Stepwise substitution of a nanobody against a DUF1918 domain-containing protein

The target, a DUF1918 domain-containing protein from Micrococcaceae: MPVDKNTVVHSCHELTAGDEIVARSMGSLVHRGRVAERVPDHGLFWIMDELSGGRRLLDMSDLEIVRVPSAAIPANTNTEQTAD

The starting nanobody: QVQLVESGGGLVQAGGSLRLSCAASGYTSGILMIGWYRQAPGKERELVAGIIISRGSPYYADSVKGRFTISRDNAKNTVYLQMNSLKPEDTAVYYCAAHIRYGPNYEYWGQGTQVTVSS

Computed backbone of the complex, before any changes:
Amino acid sequence: MPVDKNTVVHSCHELTAGDEIVARSMGSLVHRGRVAERVPDHGLFWIMDELSGGRRLLDMSDLEIVRVPSAAIPANTNTEQTAD
Amino acid sequence: QVQLVESGGGLVQAGGSLRLSCAASGYTSGILMIGWYRQAPGKERELVAGIIISRGSPYYADSVKGRFTISRDNAKNTVYLQMNSLKPEDTAVYYCAAHIRYGPNYEYWGQGTQVTVSS
Repeated sequence: MPVDKNTVVHSCHELTAGDEIVARSMGSLVHRGRVAERVPDHGLFWIMDELSGGRRLLDMSDLEIVRVPSAAIPANTNTEQTAD
Repeated sequence: QVQLVESGGGLVQAGGSLRLSCAASGYTSGILMIGWYRQAPGKERELVAGIIISRGSPYYADSVKGRFTISRDNAKNTVYLQMNSLKPEDTAVYYCAAHIRYGPNYEYWGQGTQVTVSS
């Protein structure tokens, strides 16, 4: 489903791998990245942090998650996932 | 700063059991989840079990549900992974990780403990 404006996400089941999100805590932006993997029954999901390139685990119970339109998606992405 | 020390790995026959320990020290109040990961040769590191600190809720990967149990001893700052009915495909280096809610250092990792399951 295309994203053409900001949408507040209320459930981990609404997220799809590749969705770009921002996370806010008490009104402040604290994380930004693309959804990688979800743990839907526990409200947890992983993002790839766009600045650091690392994986970060987020908890929806602590955060307001907003799905945002993708700014740019690299063509022919061959993304190697490395846990570190 | 969080330091994590794993122990309890070893060699075990298929069908056997092991208990891994992850002792956490340092500043632990910001931890979201303590997780057990494993990495087999040539494979990506994967989360197999975790405990969400605020809720005490366990998470398990499908491949280990019903066989592995994660638990926490708050008094000792230690997380355990009880691994039962072990299979050769469980062979890996097992890592304990602490996932931090905020800040520039959002993950801390132990050095890992080898688990080898022979058929």

The site lay mostly on target strands (S25, V30, H31, L44, W46, R55, R56, L57 and D59), together with loop residues H42 and S52 and helical residues S61 and D62. Numbering is sequential along each chain and follows no antibody scheme. All structures and binding effects here were computed, not measured. The starting nanobody, which the model could not place reliably on the target, was the first working design.

Design 1. The substitution Y106→F, in CDR3, was predicted to be harmless but no help. The phenylalanine, lacking tyrosine's hydroxyl, lay against target H31 and R56, yet these contacts brought no advantage and it was not kept.

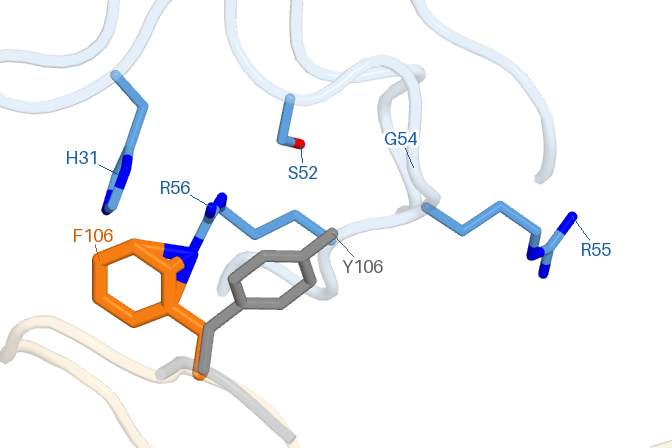
Y106→F near target H31, S52, G54, R55 and R56, with the old side chain gray, the new one orange and target residues blue. Each close-up shows one of several predicted models, with close polar atoms joined by dashes; the description keeps to bonds found in a majority of the models.

Design 2. With P58→E in CDR2, computed binding stayed about level. Exchanging a rigid proline for a flexible acid left the binding mode unresolved, and the proline stayed.

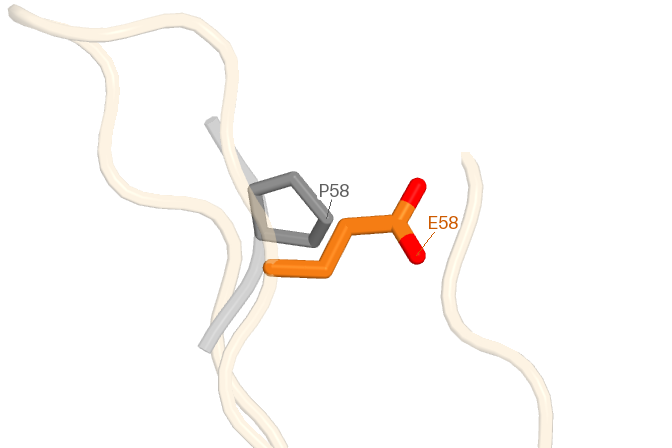
P58→E, with no target residue near enough to draw.

Design 3. L32→F in CDR1 and E107→R in CDR3 were together predicted to diminish binding. One enlarged a hydrophobic side chain and the other reversed a charge, but no reliable contacts showed which mattered. Both were dropped.

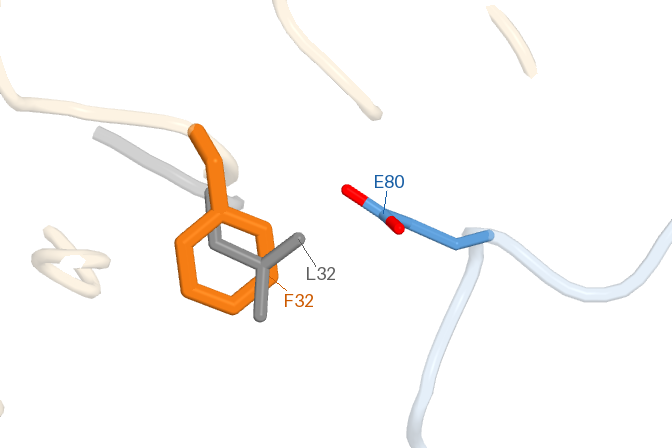
L32→F and target E80, with the old binder laid onto the new pose.

Design 4. G56→D and P58→T, both in CDR2, made little difference to predicted binding. They added polar groups and changed the loop's backbone preferences, but its placement remained uncertain and neither was retained.

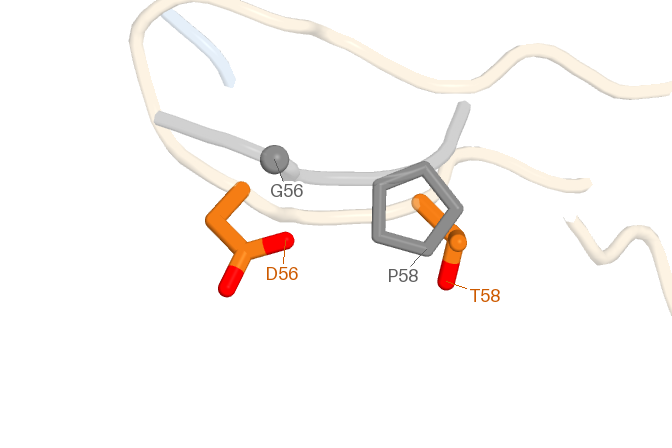
G56→D and P58→T, with no target residue within drawing range.

Design 5. The nanobody carrying L32→G and E107→P was predicted to bind worse and was discarded. It lost a hydrophobic side chain from CDR1 and a negative charge from CDR3, though no dependable structure tied the decline to either.

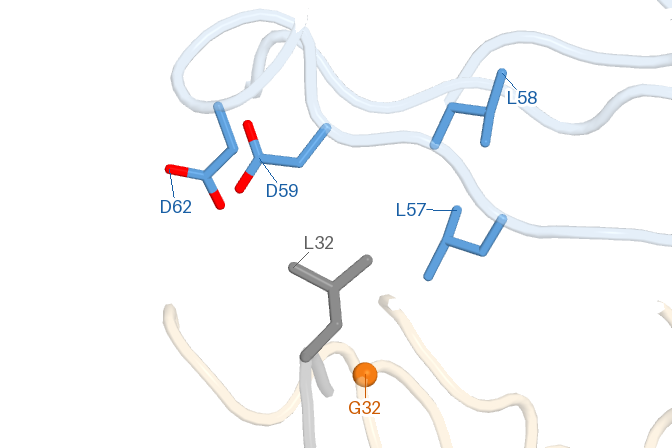
L32→G beside target L57, L58, D59 and D62.

Design 6. Y102→A, in CDR3, left computed binding essentially unchanged and was not adopted. With no settled interface before or after, removing the ring revealed little about its role in a bound complex.

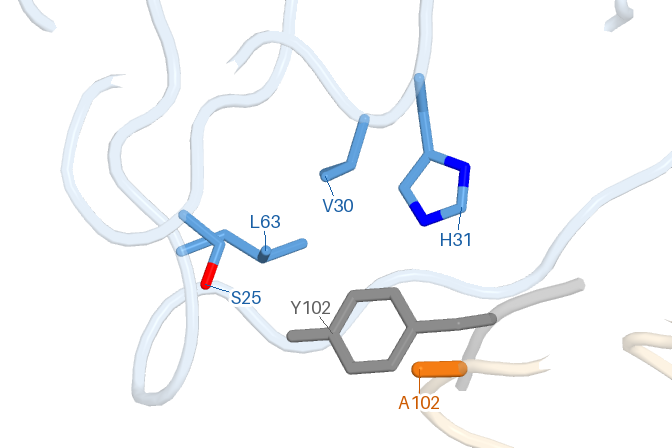
Y102→A near target S25, V30, H31 and L63.

Design 7. With L32→V and E107→T, the nanobody was less likely to bind, by the model. Again no contacts could be trusted. Designs 3, 5 and 7 had each altered L32 and removed the acid at 107, so either change could have been responsible. The starting sequence remained the working design.

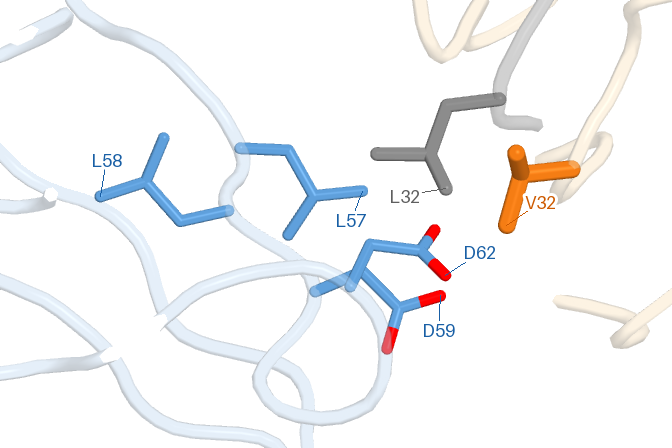
L32→V alongside target L57, L58, D59 and D62.

Design 8. Y59→E, in CDR2, was predicted to be harmful and was rejected. A charged carboxylate replaced an aromatic ring, but both complexes were too uncertain for contacts to explain the result.

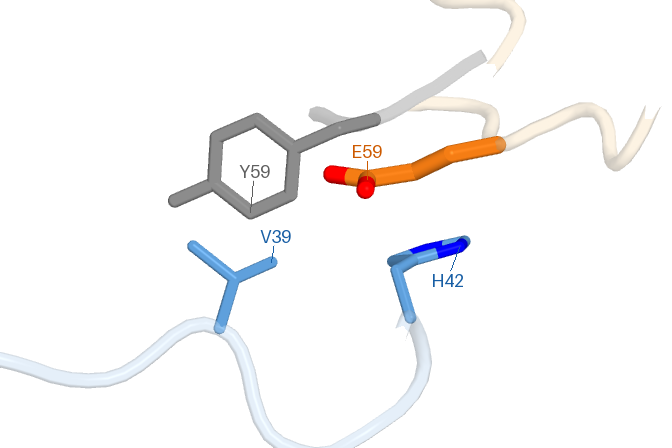
Y59→E near target V39 and H42.

Design 9. L32→V combined with R101→K in CDR3 was predicted to boost binding. A defined interface emerged. Binder V32 rested against target L57, a good match of aliphatic side chains. Binder K101 formed a salt bridge with target D62 and hydrogen-bonded through its backbone to target R56. Neither substitution was tested alone, so the credit belonged to the pair, which entered the working design.

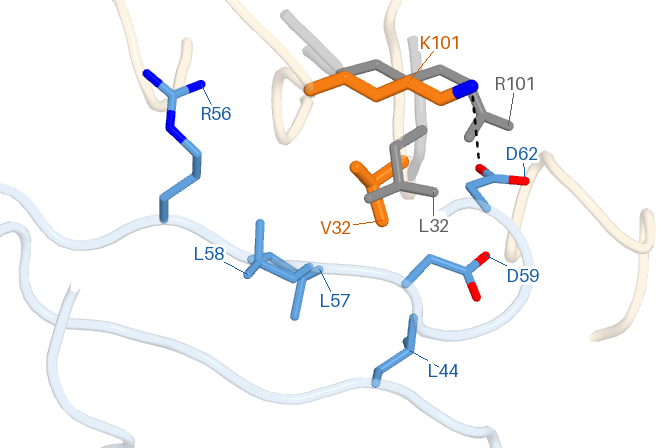
L32→V and R101→K among target L44, R56, L57, L58, D59 and D62.

Design 10. Computed binding went down sharply with Y59→Q and Y106→H. In the working design, binder Y59 lay against target V39 and H42, while binder Y106 hydrogen-bonded to target D49 and S52 and covered target G54, R55 and R56. With smaller, more polar residues at both positions, the complex became ill-defined. The effects could not be separated, and neither substitution was kept.

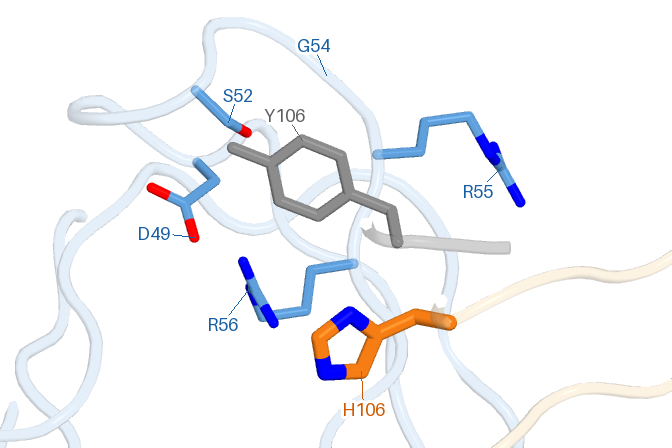
Y106→H near target D49, S52, G54, R55 and R56.

Design 11. R55→S, in CDR2, was predicted to diminish binding greatly. The binder's arginine had formed a salt bridge with target D59 and a hydrogen bond to the backbone of target H42. Serine has neither the charge nor the reach for this, and the model no longer settled on a binding mode. The arginine, apparently an anchor, was retained.

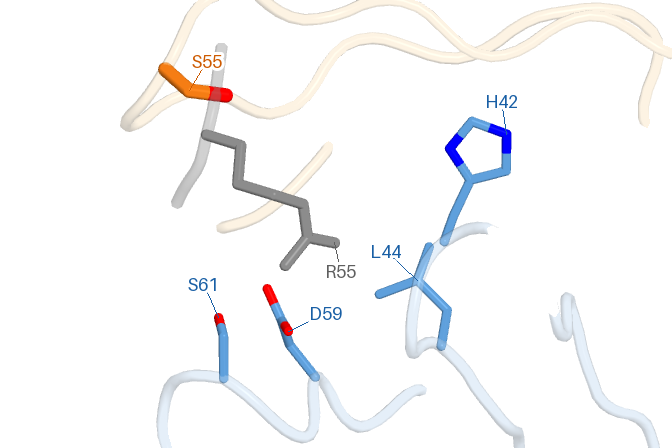
R55→S, laid onto the earlier design's pose, with target H42, L44, D59 and S61.

Design 12. V32→N together with G103→E in CDR3 was predicted to bind worse. Binder V32 had touched target L57, and the backbone of binder G103 had hydrogen-bonded to target R56; afterwards the placement was uncertain. A polar amide may have suited the leucine poorly, or the loop may have needed glycine's flexibility. The working design was unchanged.

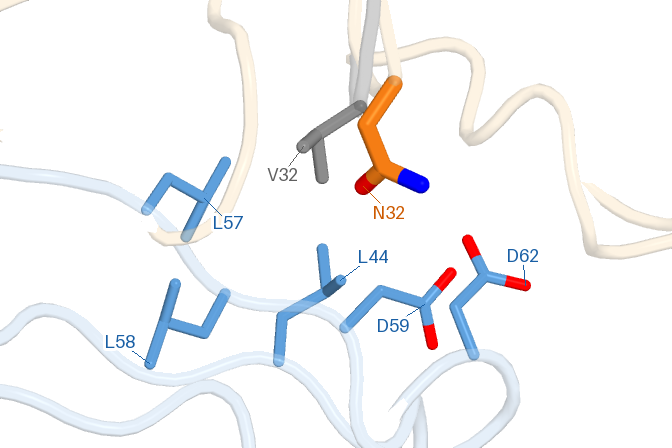
V32→N, overlaid on the earlier design's pose, with target L44, L57, L58, D59 and D62.

Design 13. With Y106→G, computed binding went up. The tyrosine's hydrogen bonds to target D49 and S52 disappeared, and glycine only grazed target R55 and R56. However, the neighboring binder E107 gained a hydrogen bond to target W46 and a salt bridge with target R55. Removing the ring probably gave the glutamate room, or the backbone freedom, to reach them. Contacts lost at one position can thus be repaid at another. G106 joined the working design.

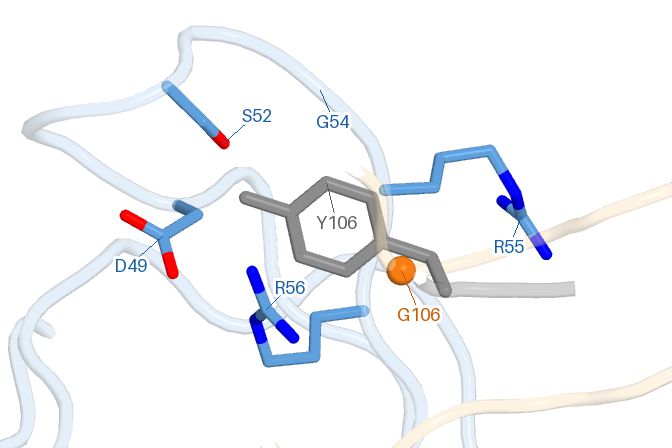
Y106→G beside target D49, S52, G54, R55 and R56.

Design 14. Y59→L was predicted to be helpful. Leucine kept the contact with target H42 and gave up the one with target V39, while binder R55 gained a hydrogen bond to target S61. A compact nonpolar side chain may have let CDR2 settle more favorably, a reading consistent with the poorer predictions for glutamate and, in a pair, glutamine. L59 was carried forward.

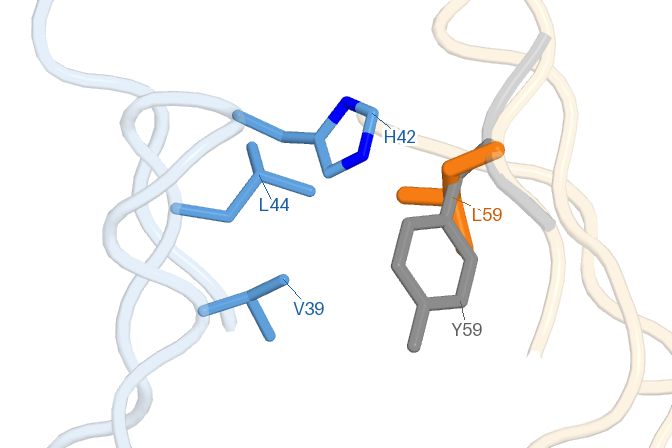
Y59→L next to target V39, H42 and L44.

Design 15. S54→K in CDR2 with I100→G in CDR3 made the nanobody much less likely to bind, by the model. Binder S54 had hydrogen-bonded to target D59; the lysine instead hydrogen-bonded to target S61 and formed a salt bridge with target D62. At binder position 100, a backbone hydrogen bond to target R56 gave way to one with the backbone of target L57. Meanwhile binder Y102 lost contact with target V30, and binder E107 lost its bond to target W46. The new salt bridge apparently could not offset a disturbed CDR3, and both substitutions were dropped.

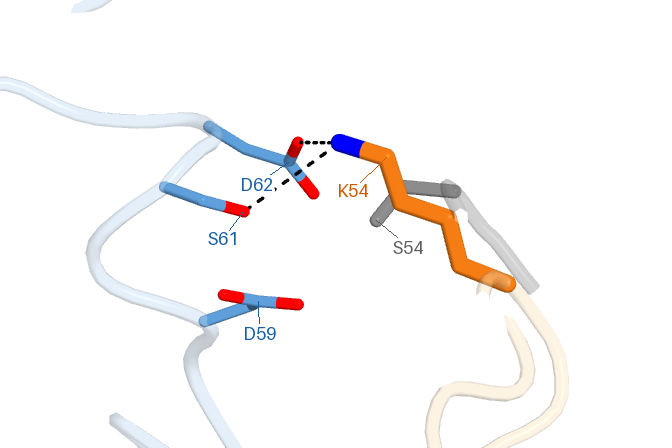
S54→K near target D59, S61 and D62.

Design 16. L59→K with P104→L in CDR3 was predicted to be very harmful. Binder L59 had rested on target H42, whereas binder P104 had only brushed target S52 and R56. The variant could not be placed reliably. A charge at 59 or the loss of proline's restraint on the loop might have been the cause, and neither substitution was retained.

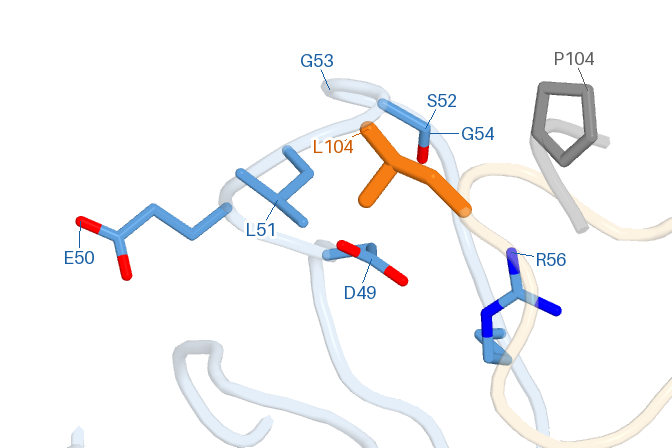
P104→L, laid onto the earlier design's pose, with target D49, E50, L51, S52, G53, G54 and R56.

Design 17. For E107→K, computed binding fell steeply. Glutamate had paired with target R55 and hydrogen-bonded to target W46, but lysine found no lasting partner. Both target side chains are hydrogen-bond donors, and the arginine would be expected to repel lysine. A new hydrogen bond from binder Y102 to target S25 did not compensate, so E107 stayed. Loss of this acid may also have contributed in designs 3, 5 and 7.

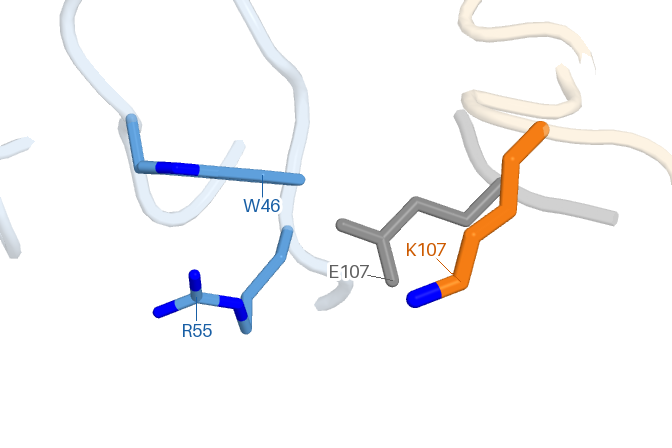
E107→K with target W46 and R55.

The best overall was design 14, carrying L32→V, Y59→L, R101→K and Y106→G. It was predicted to bind far better than the starting nanobody, although confidence in its interface was only moderate.

Its sequence: QVQLVESGGGLVQAGGSLRLSCAASGYTSGIVMIGWYRQAPGKERELVAGIIISRGSPLYADSVKGRFTISRDNAKNTVYLQMNSLKPEDTAVYYCAAHIKYGPNGEYWGQGTQVTVSS

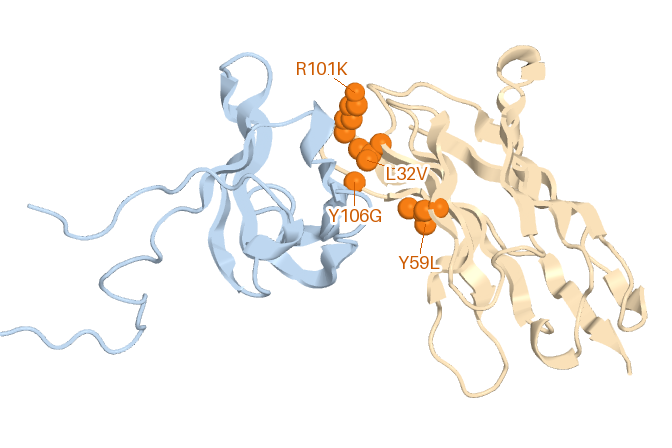
The final complex, with the target pale blue, the binder pale orange and side chains that differ from the start as orange spheres.

The predictions favor a binder that combines nonpolar packing with matched charges. In the final model, binder V32 and M33 met target L57, binder H99 met target W46 and L57, binder I52 met target L44, and binder Y102 met target V30 and H31. The backbones of binder I100, K101 and G103 hydrogen-bonded to target R56, and that of K101 also to target H31. Binder S54 hydrogen-bonded to target D59, and binder K101 paired with target D62. These roles rested mainly on modelled contacts and paired substitutions.

Single substitutions gave firmer guidance. The predictions favor a long cationic side chain at binder position 55, facing target D59, S61 and H42, and an acid at 107, facing target R55 and W46. They also favor leucine at 59, against target H42, and glycine at 106. They argue against shortening binder R55, reversing the charge at 107, putting a charge at 59, or pursuing a new salt bridge at the expense of the existing CDR3 contacts.